Design review of a minibinder against a DUF7674 domain-containing protein

A tryptophan set in a loop, beside helices bearing tyrosines and acidic side chains, is the landmark of this site on a DUF7674 domain-containing protein from Pseudomonadota.

Target sequence: MPVLEMYEEFRVEFPELTAKSDIEHCKYWGEVDPEFAYSWFGSLANTLNKEMSRGIDVKTYKNQFEFFHSKYITGDSEVKNCIDVSFIENLFWQVVPEKALPYWQALPLPLKELYLDFYGHSPR

Starting binder sequence: GVTLEELKQALKNLLRAIDSHLGALRDGIPFTEEDFEEAMEALDDIADAIEELRESGEEDPEEIEKAAEARDQALFQVRLLKKRN

The 85-residue binder faces the target with its first and third helices. Helix 1 lies along target Trp29, Tyr38 and Ser39, while helix 3 runs from target Lys27 past the landmark Trp93 to Phe118. Nothing here is measured in a laboratory, as every structure and outcome is computed. Each mutant is built on and compared with the reference, the best design so far, which at first is the starting binder.

After p.Arg16Met, p.Leu80Phe and p.Arg84Pro, the binder shows a large predicted loss in affinity. In the reference, binder Arg16 pairs with target Glu31, binder Arg84 pairs with target Asp84 and Glu89, and binder Leu80 rests on target Glu89, Phe118 and Tyr119. The mutant cannot be placed reliably on the target. Lost charges and a proline in helix 3 are plausible causes, but their effects cannot be separated.

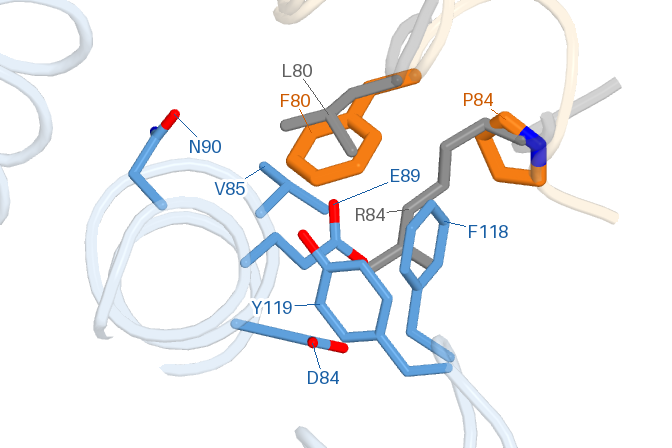
Close-up of p.Leu80Phe and p.Arg84Pro near target Asp84, Glu89 and Phe118, with old side chains gray, new ones orange and target residues blue. The close-ups each come from a single predicted structure, whose polar contacts are dashed; the text follows the consensus of the predictions, so the two can differ.

The p.Gln73Phe mutant is predicted to bind the target far better. On helix 3, the glutamine hydrogen-bonds to target Asn46 and touches Trp93. The phenylalanine gives up that bond and sits among target Tyr28, Trp29 and Trp93, suggesting that this aromatic patch prefers a ring to a polar amide. This mutant becomes the reference.

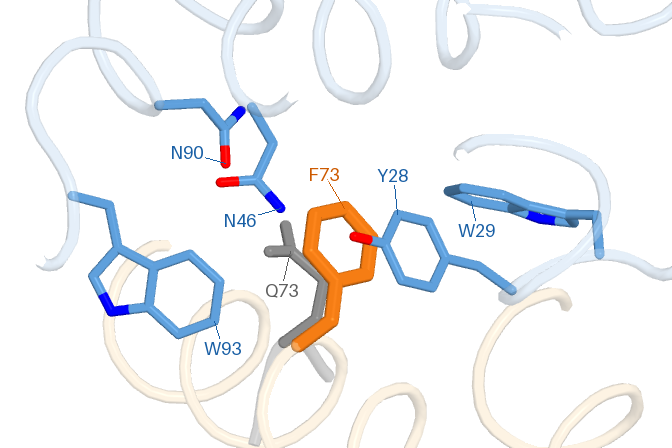
Close-up of p.Gln73Phe with target Tyr28, Trp29, Asn46 and Trp93.

Predicted binding under p.Phe76Arg is severely impaired. Binder Phe76, a turn further along helix 3, lies against target Asn90 and Trp93. Arginine still reaches Trp93 and hydrogen-bonds to target Tyr119 and the Glu89 backbone, but leaves Asn90. The new bonds probably cannot repay the loss of the ring and the cost of partly burying a charge.

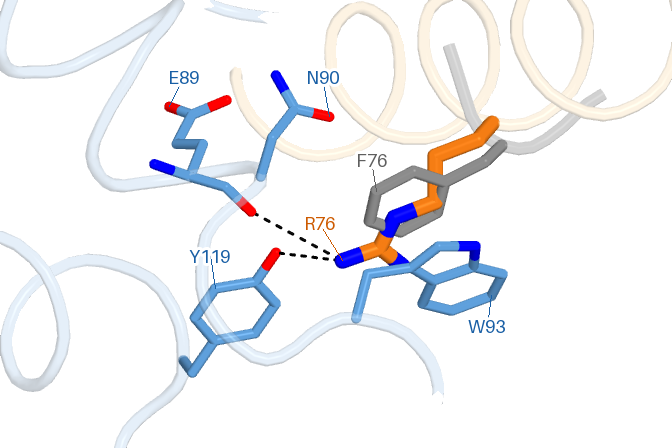
Close-up of p.Phe76Arg with target Glu89, Asn90, Trp93 and Tyr119.

The p.Asp19Glu substitution is expected to weaken the complex. Both acids hydrogen-bond from helix 1 to target Ser39, and glutamate also touches target Phe36. The contacts do not explain the loss, though a longer side chain may cost more to hold in place.

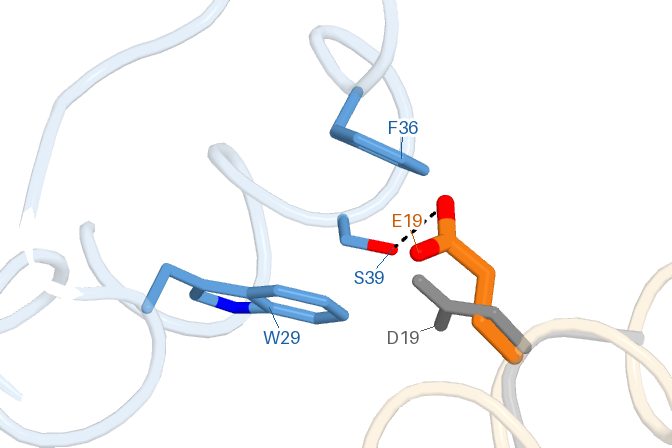
Close-up of p.Asp19Glu with target Trp29, Phe36 and Ser39.

After p.Lys66Asp, p.Ala70Phe and p.Asp72Ile, all on helix 3, modelled affinity falls sharply. Binder position 66 loses its faint contact with target Lys27, position 70 still meets target Tyr28, and position 72 only grazes target Trp93 either way. The salt bridge from binder Arg16 to target Glu31 also disappears. Crowding at Tyr28 is possible, but no single substitution can be blamed.

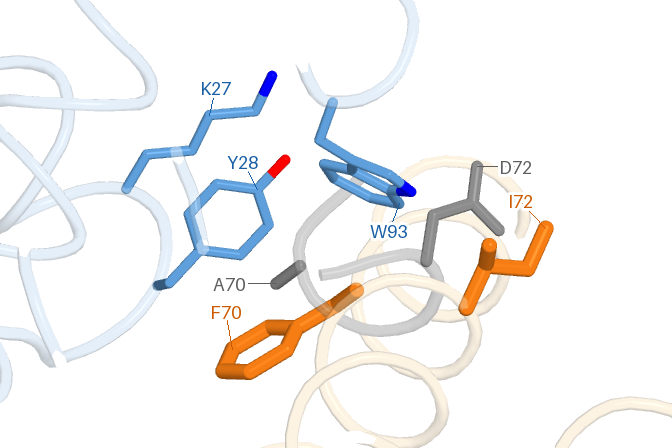
Close-up of p.Ala70Phe and p.Asp72Ile with target Lys27, Tyr28 and Trp93.

The p.Leu80His mutant is predicted to bind far worse. Late in helix 3, leucine rests on target Glu89 and Phe118. Histidine retains those neighbours and hydrogen-bonds to target Glu89 and Tyr119. As at binder position 76, added hydrogen bonds seem a poor exchange for a well-fitted nonpolar side chain.

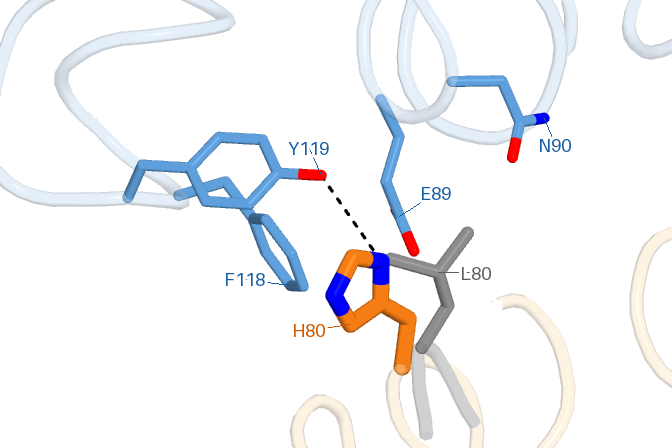
Close-up of p.Leu80His with target Glu89, Phe118 and Tyr119.

Computed binding under p.Glu69Trp is greatly impaired. Binder Glu69, on helix 3, forms salt bridges with target Lys27 and Lys50, despite lying near target Glu24. Tryptophan instead spreads over target Tyr28, Asn46, Lys50 and Trp93. Pairing with the lysines appears to be worth more here than covering extra surface.

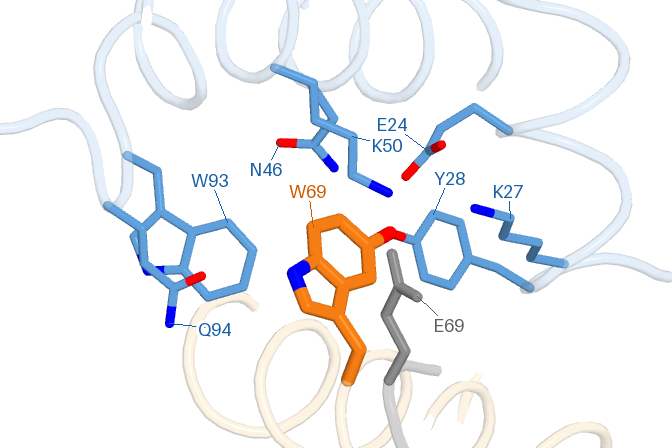
Close-up of p.Glu69Trp with target Lys27, Tyr28, Lys50 and Trp93.

The p.Gly23Lys substitution is expected to strengthen the complex. Glycine at this helix 1 position has no lasting contact, whereas lysine lies along target Tyr38 and hydrogen-bonds to the backbone of target Glu35. Its methylenes plausibly suit the ring, and its amine the backbone carbonyl. Meanwhile binder Arg26 leaves Tyr38, and binder Lys12 replaces Arg16 as the partner of target Glu31. The reference now carries Lys23 and Phe73.

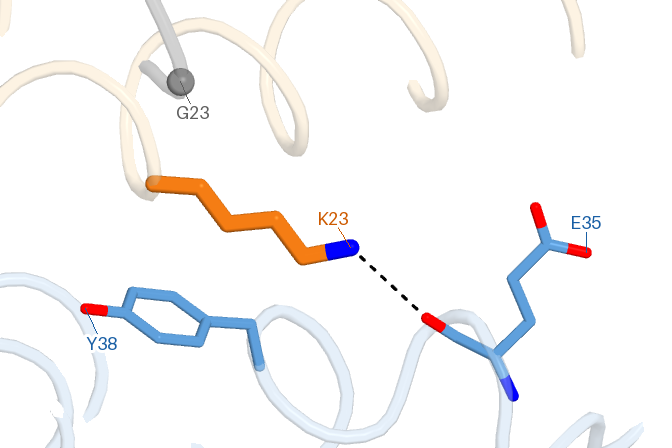
Close-up of p.Gly23Lys with target Glu35 and Tyr38.

After p.Arg16Gln, predicted affinity is about level with the reference. Both side chains reach from helix 1 to target Trp29 and Phe36. With the arginine no longer in a salt bridge, its charge seems dispensable. The reference is unchanged.

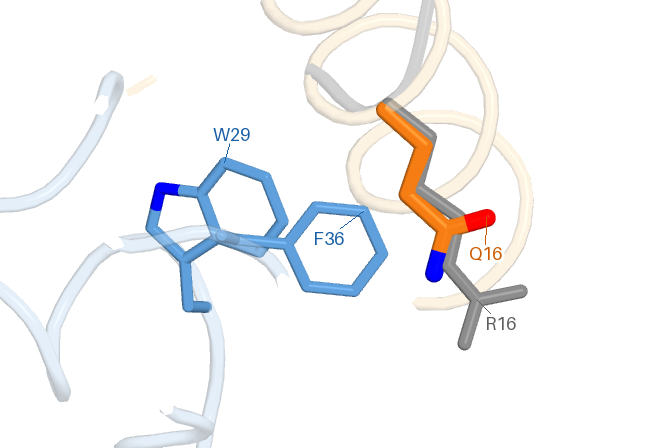
Close-up of p.Arg16Gln with target Trp29 and Phe36.

The mutant combining p.Arg26Asn, p.Ala70Val and p.Leu80Tyr is predicted to bind far worse. Binder Asn26 keeps the arginine's neighbours and adds a hydrogen bond to target Ser77. Binder Val70 touches target Lys27 as well as Tyr28, and binder Tyr80 meets the same residues as leucine. Although binder Phe73 slips away from target Gly42, the contacts do not explain so large a loss.

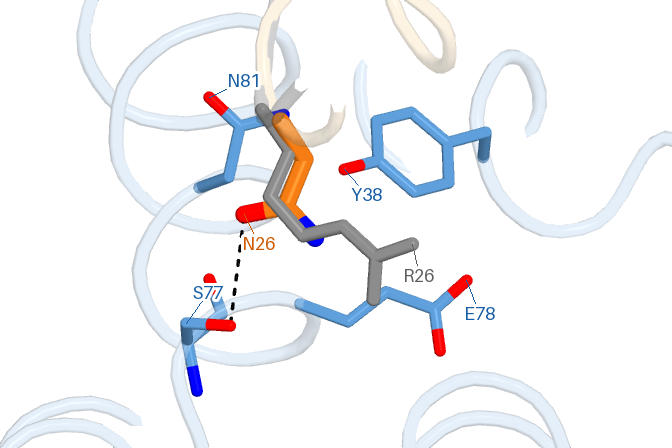
Close-up of p.Arg26Asn with target Ser77, Glu78 and Asn81.

Modelled binding under p.Leu15Ala is impaired. This helix 1 position touches target Tyr28 and Trp29 with either side chain. Alanine presumably covers less of those rings and so buries less hydrophobic surface. Further along, the backbone of binder Leu22 loses its hydrogen bond to target Asn81.

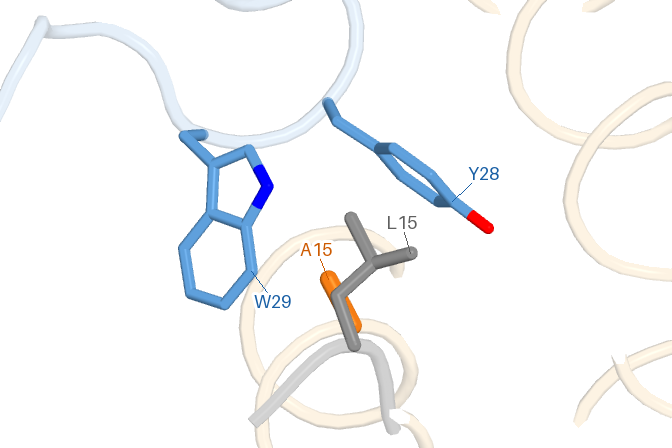
Close-up of p.Leu15Ala with target Tyr28 and Trp29.

The p.Arg26Ala substitution is expected to leave the complex about as strong as before. Late in helix 1, arginine lies over target Ser77, Glu78 and Asn81, while alanine reaches only Asn81. The long side chain apparently adds little. The reference stays as it is.

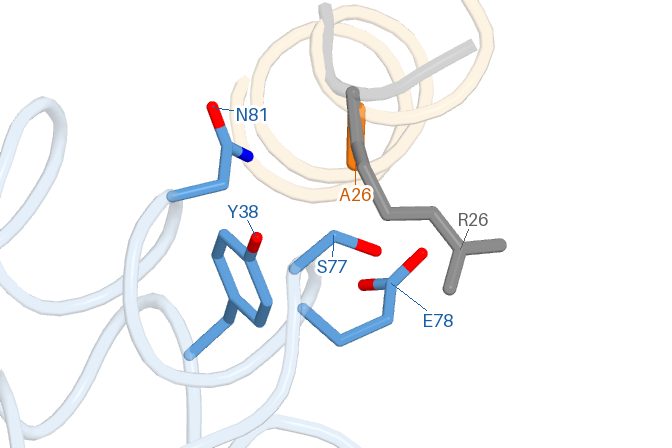
Close-up of p.Arg26Ala with target Ser77, Glu78 and Asn81.

After p.Phe76Ile, the binder shows a large predicted drop in affinity. Isoleucine keeps target Trp93 but loses Asn90, and neighbouring binder Phe73 loses both. Taken with the arginine mutant, this suggests that position 76 needs the flat shape of a ring, which may also help to seat Phe73.

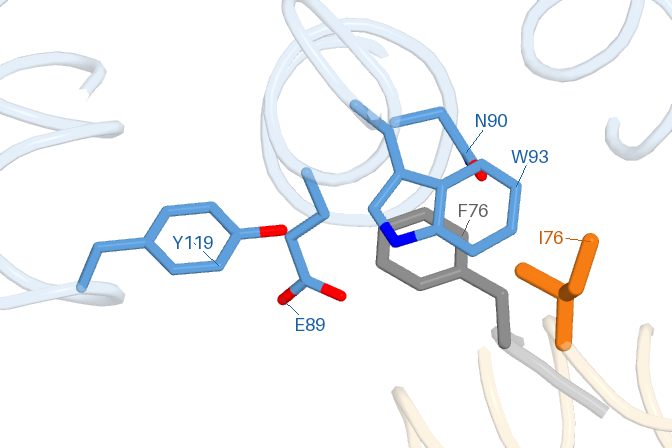
Close-up of p.Phe76Ile with target Asn90 and Trp93.

The p.Phe73Trp mutant is predicted to bind about as well as the reference. Both rings contact target Tyr28, Gly42, Asn46, Asn90 and Trp93, so the pocket seems to accept a larger aromatic without rewarding it. The binder keeps Phe73.

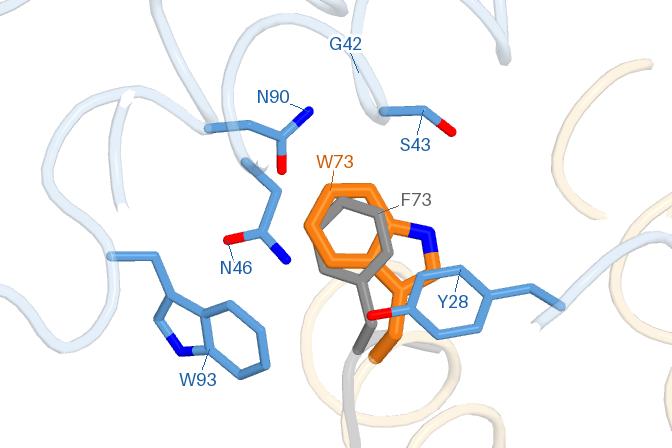
Close-up of p.Phe73Trp with target Tyr28, Gly42, Asn46 and Trp93.

Computed binding under p.Lys23Arg is preserved. Arginine lies on target Tyr38 as lysine does, but lacks the hydrogen bond to the target Glu35 backbone. Covering the tyrosine with a long, basic side chain may therefore matter more than that bond. The binder keeps Lys23.

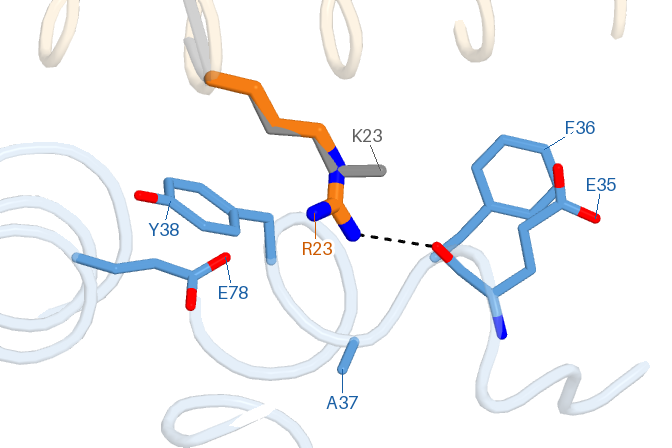
Close-up of p.Lys23Arg with target Glu35 and Tyr38.

Together, p.Lys66Asp, p.Asp72Phe and p.Phe73Val are expected to weaken the complex greatly. In the reference, binder Lys66 touches target Lys27, binder Asp72 brushes target Trp93, and binder Phe73 fills the aromatic pocket. No dependable bound structure emerges for the mutant. Losing the ring at position 73 is a plausible cause, though the other substitutions may contribute.

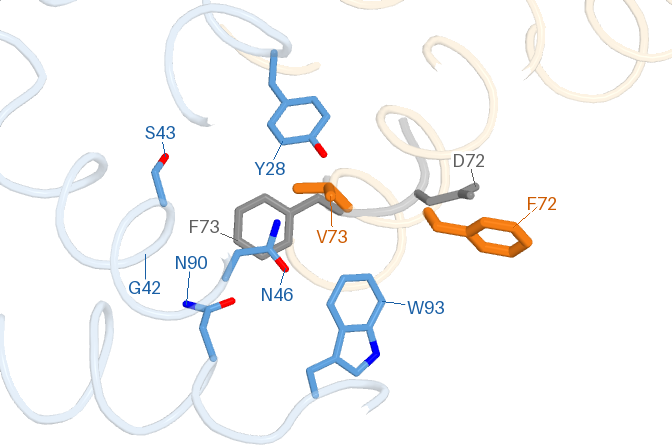
Close-up of p.Phe73Val and p.Asp72Phe with target Tyr28, Asn46 and Trp93.

After p.Arg16Gln, p.Arg26Ala and p.Ala70Gly, the binder shows a predicted gain in affinity. Binder Gln16 stays on target Trp29 and Phe36, and binder Ala26 keeps only target Asn81. Glycine at position 70 nearly withdraws from target Tyr28, which gains packing from binder Leu11 and Glu69 and a hydrogen bond from the latter. Extra room may let the tyrosine settle. However, the glycine is never tested alone, and the Glu69 contacts also appear with the neutral p.Arg26Ala, so the credit belongs to the combination. All three substitutions enter the reference.

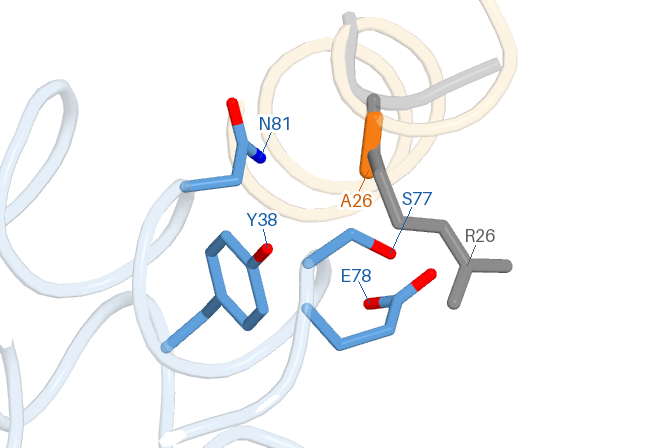
Close-up of p.Arg26Ala with target Tyr38, Ser77, Glu78 and Asn81.

The mutant with p.Ala26Leu, p.Lys83Trp and p.Arg84Leu is predicted to bind far worse. Binder Leu26 still touches target Asn81, and binder Trp83 reaches target Tyr119 in addition to Phe118. Binder Leu84 keeps target Val85 and Phe118 but cannot form the arginine's salt bridges with target Asp84 and Glu89. Leaving those acids unpaired is a likely cost, though this mutant does not isolate it.

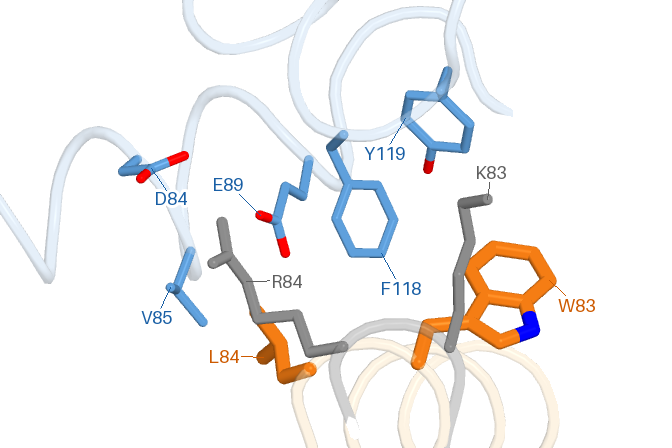
Close-up of p.Arg84Leu and p.Lys83Trp with target Asp84, Glu89, Phe118 and Tyr119.

Modelled binding under p.Leu15Tyr, p.Glu69Leu and p.Gly70Leu is severely impaired. Binder Tyr15 remains on target Tyr28 and Trp29, and binder Leu70 now rests against Tyr28. Binder Leu69 forfeits the salt bridges to target Lys27 and Lys50 and the hydrogen bond to Tyr28. Lost charge pairing and added bulk around the tyrosine could both contribute, and the reference stands.

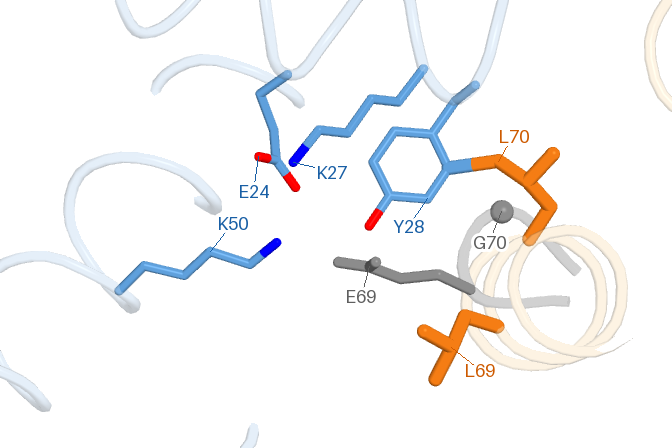
Close-up of p.Glu69Leu and p.Gly70Leu with target Lys27, Tyr28 and Lys50.

The best design overall carries p.Arg16Gln, p.Gly23Lys, p.Arg26Ala, p.Ala70Gly and p.Gln73Phe. It is predicted to bind far better than the starting binder, and its interface is modelled with confidence.

Final binder sequence: GVTLEELKQALKNLLQAIDSHLKALADGIPFTEEDFEEAMEALDDIADAIEELRESGEEDPEEIEKAAEGRDFALFQVRLLKKRN

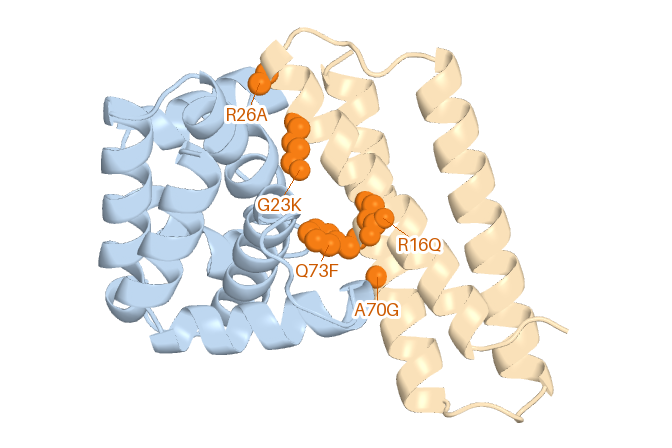
The whole final complex, with the target pale blue, the binder pale orange and side chains that differ from the start as orange spheres.

The predictions favor a nonpolar core on binder helix 3: phenylalanine or tryptophan at 73 between target Tyr28 and Trp93, phenylalanine at 76 against target Asn90 and Trp93, and leucine at 80 beside target Phe118. Charges flank this core, with binder Glu69 facing target Lys27 and Lys50 and, on less direct evidence, binder Arg84 facing target Asp84 and Glu89. On helix 1, they favor leucine over alanine at 15, aspartate over glutamate at 19, and lysine or arginine at 23 to cover target Tyr38. Binder positions 16 and 26 tolerate smaller, neutral residues.

Position 70 looks best kept small, although that rests only on combined mutants. The changes to avoid, by these predictions, are trading nonpolar packing at 76 or 80 for hydrogen bonds, replacing the ring at 76 with a branched side chain, and giving up the flanking salt bridges for hydrophobic bulk.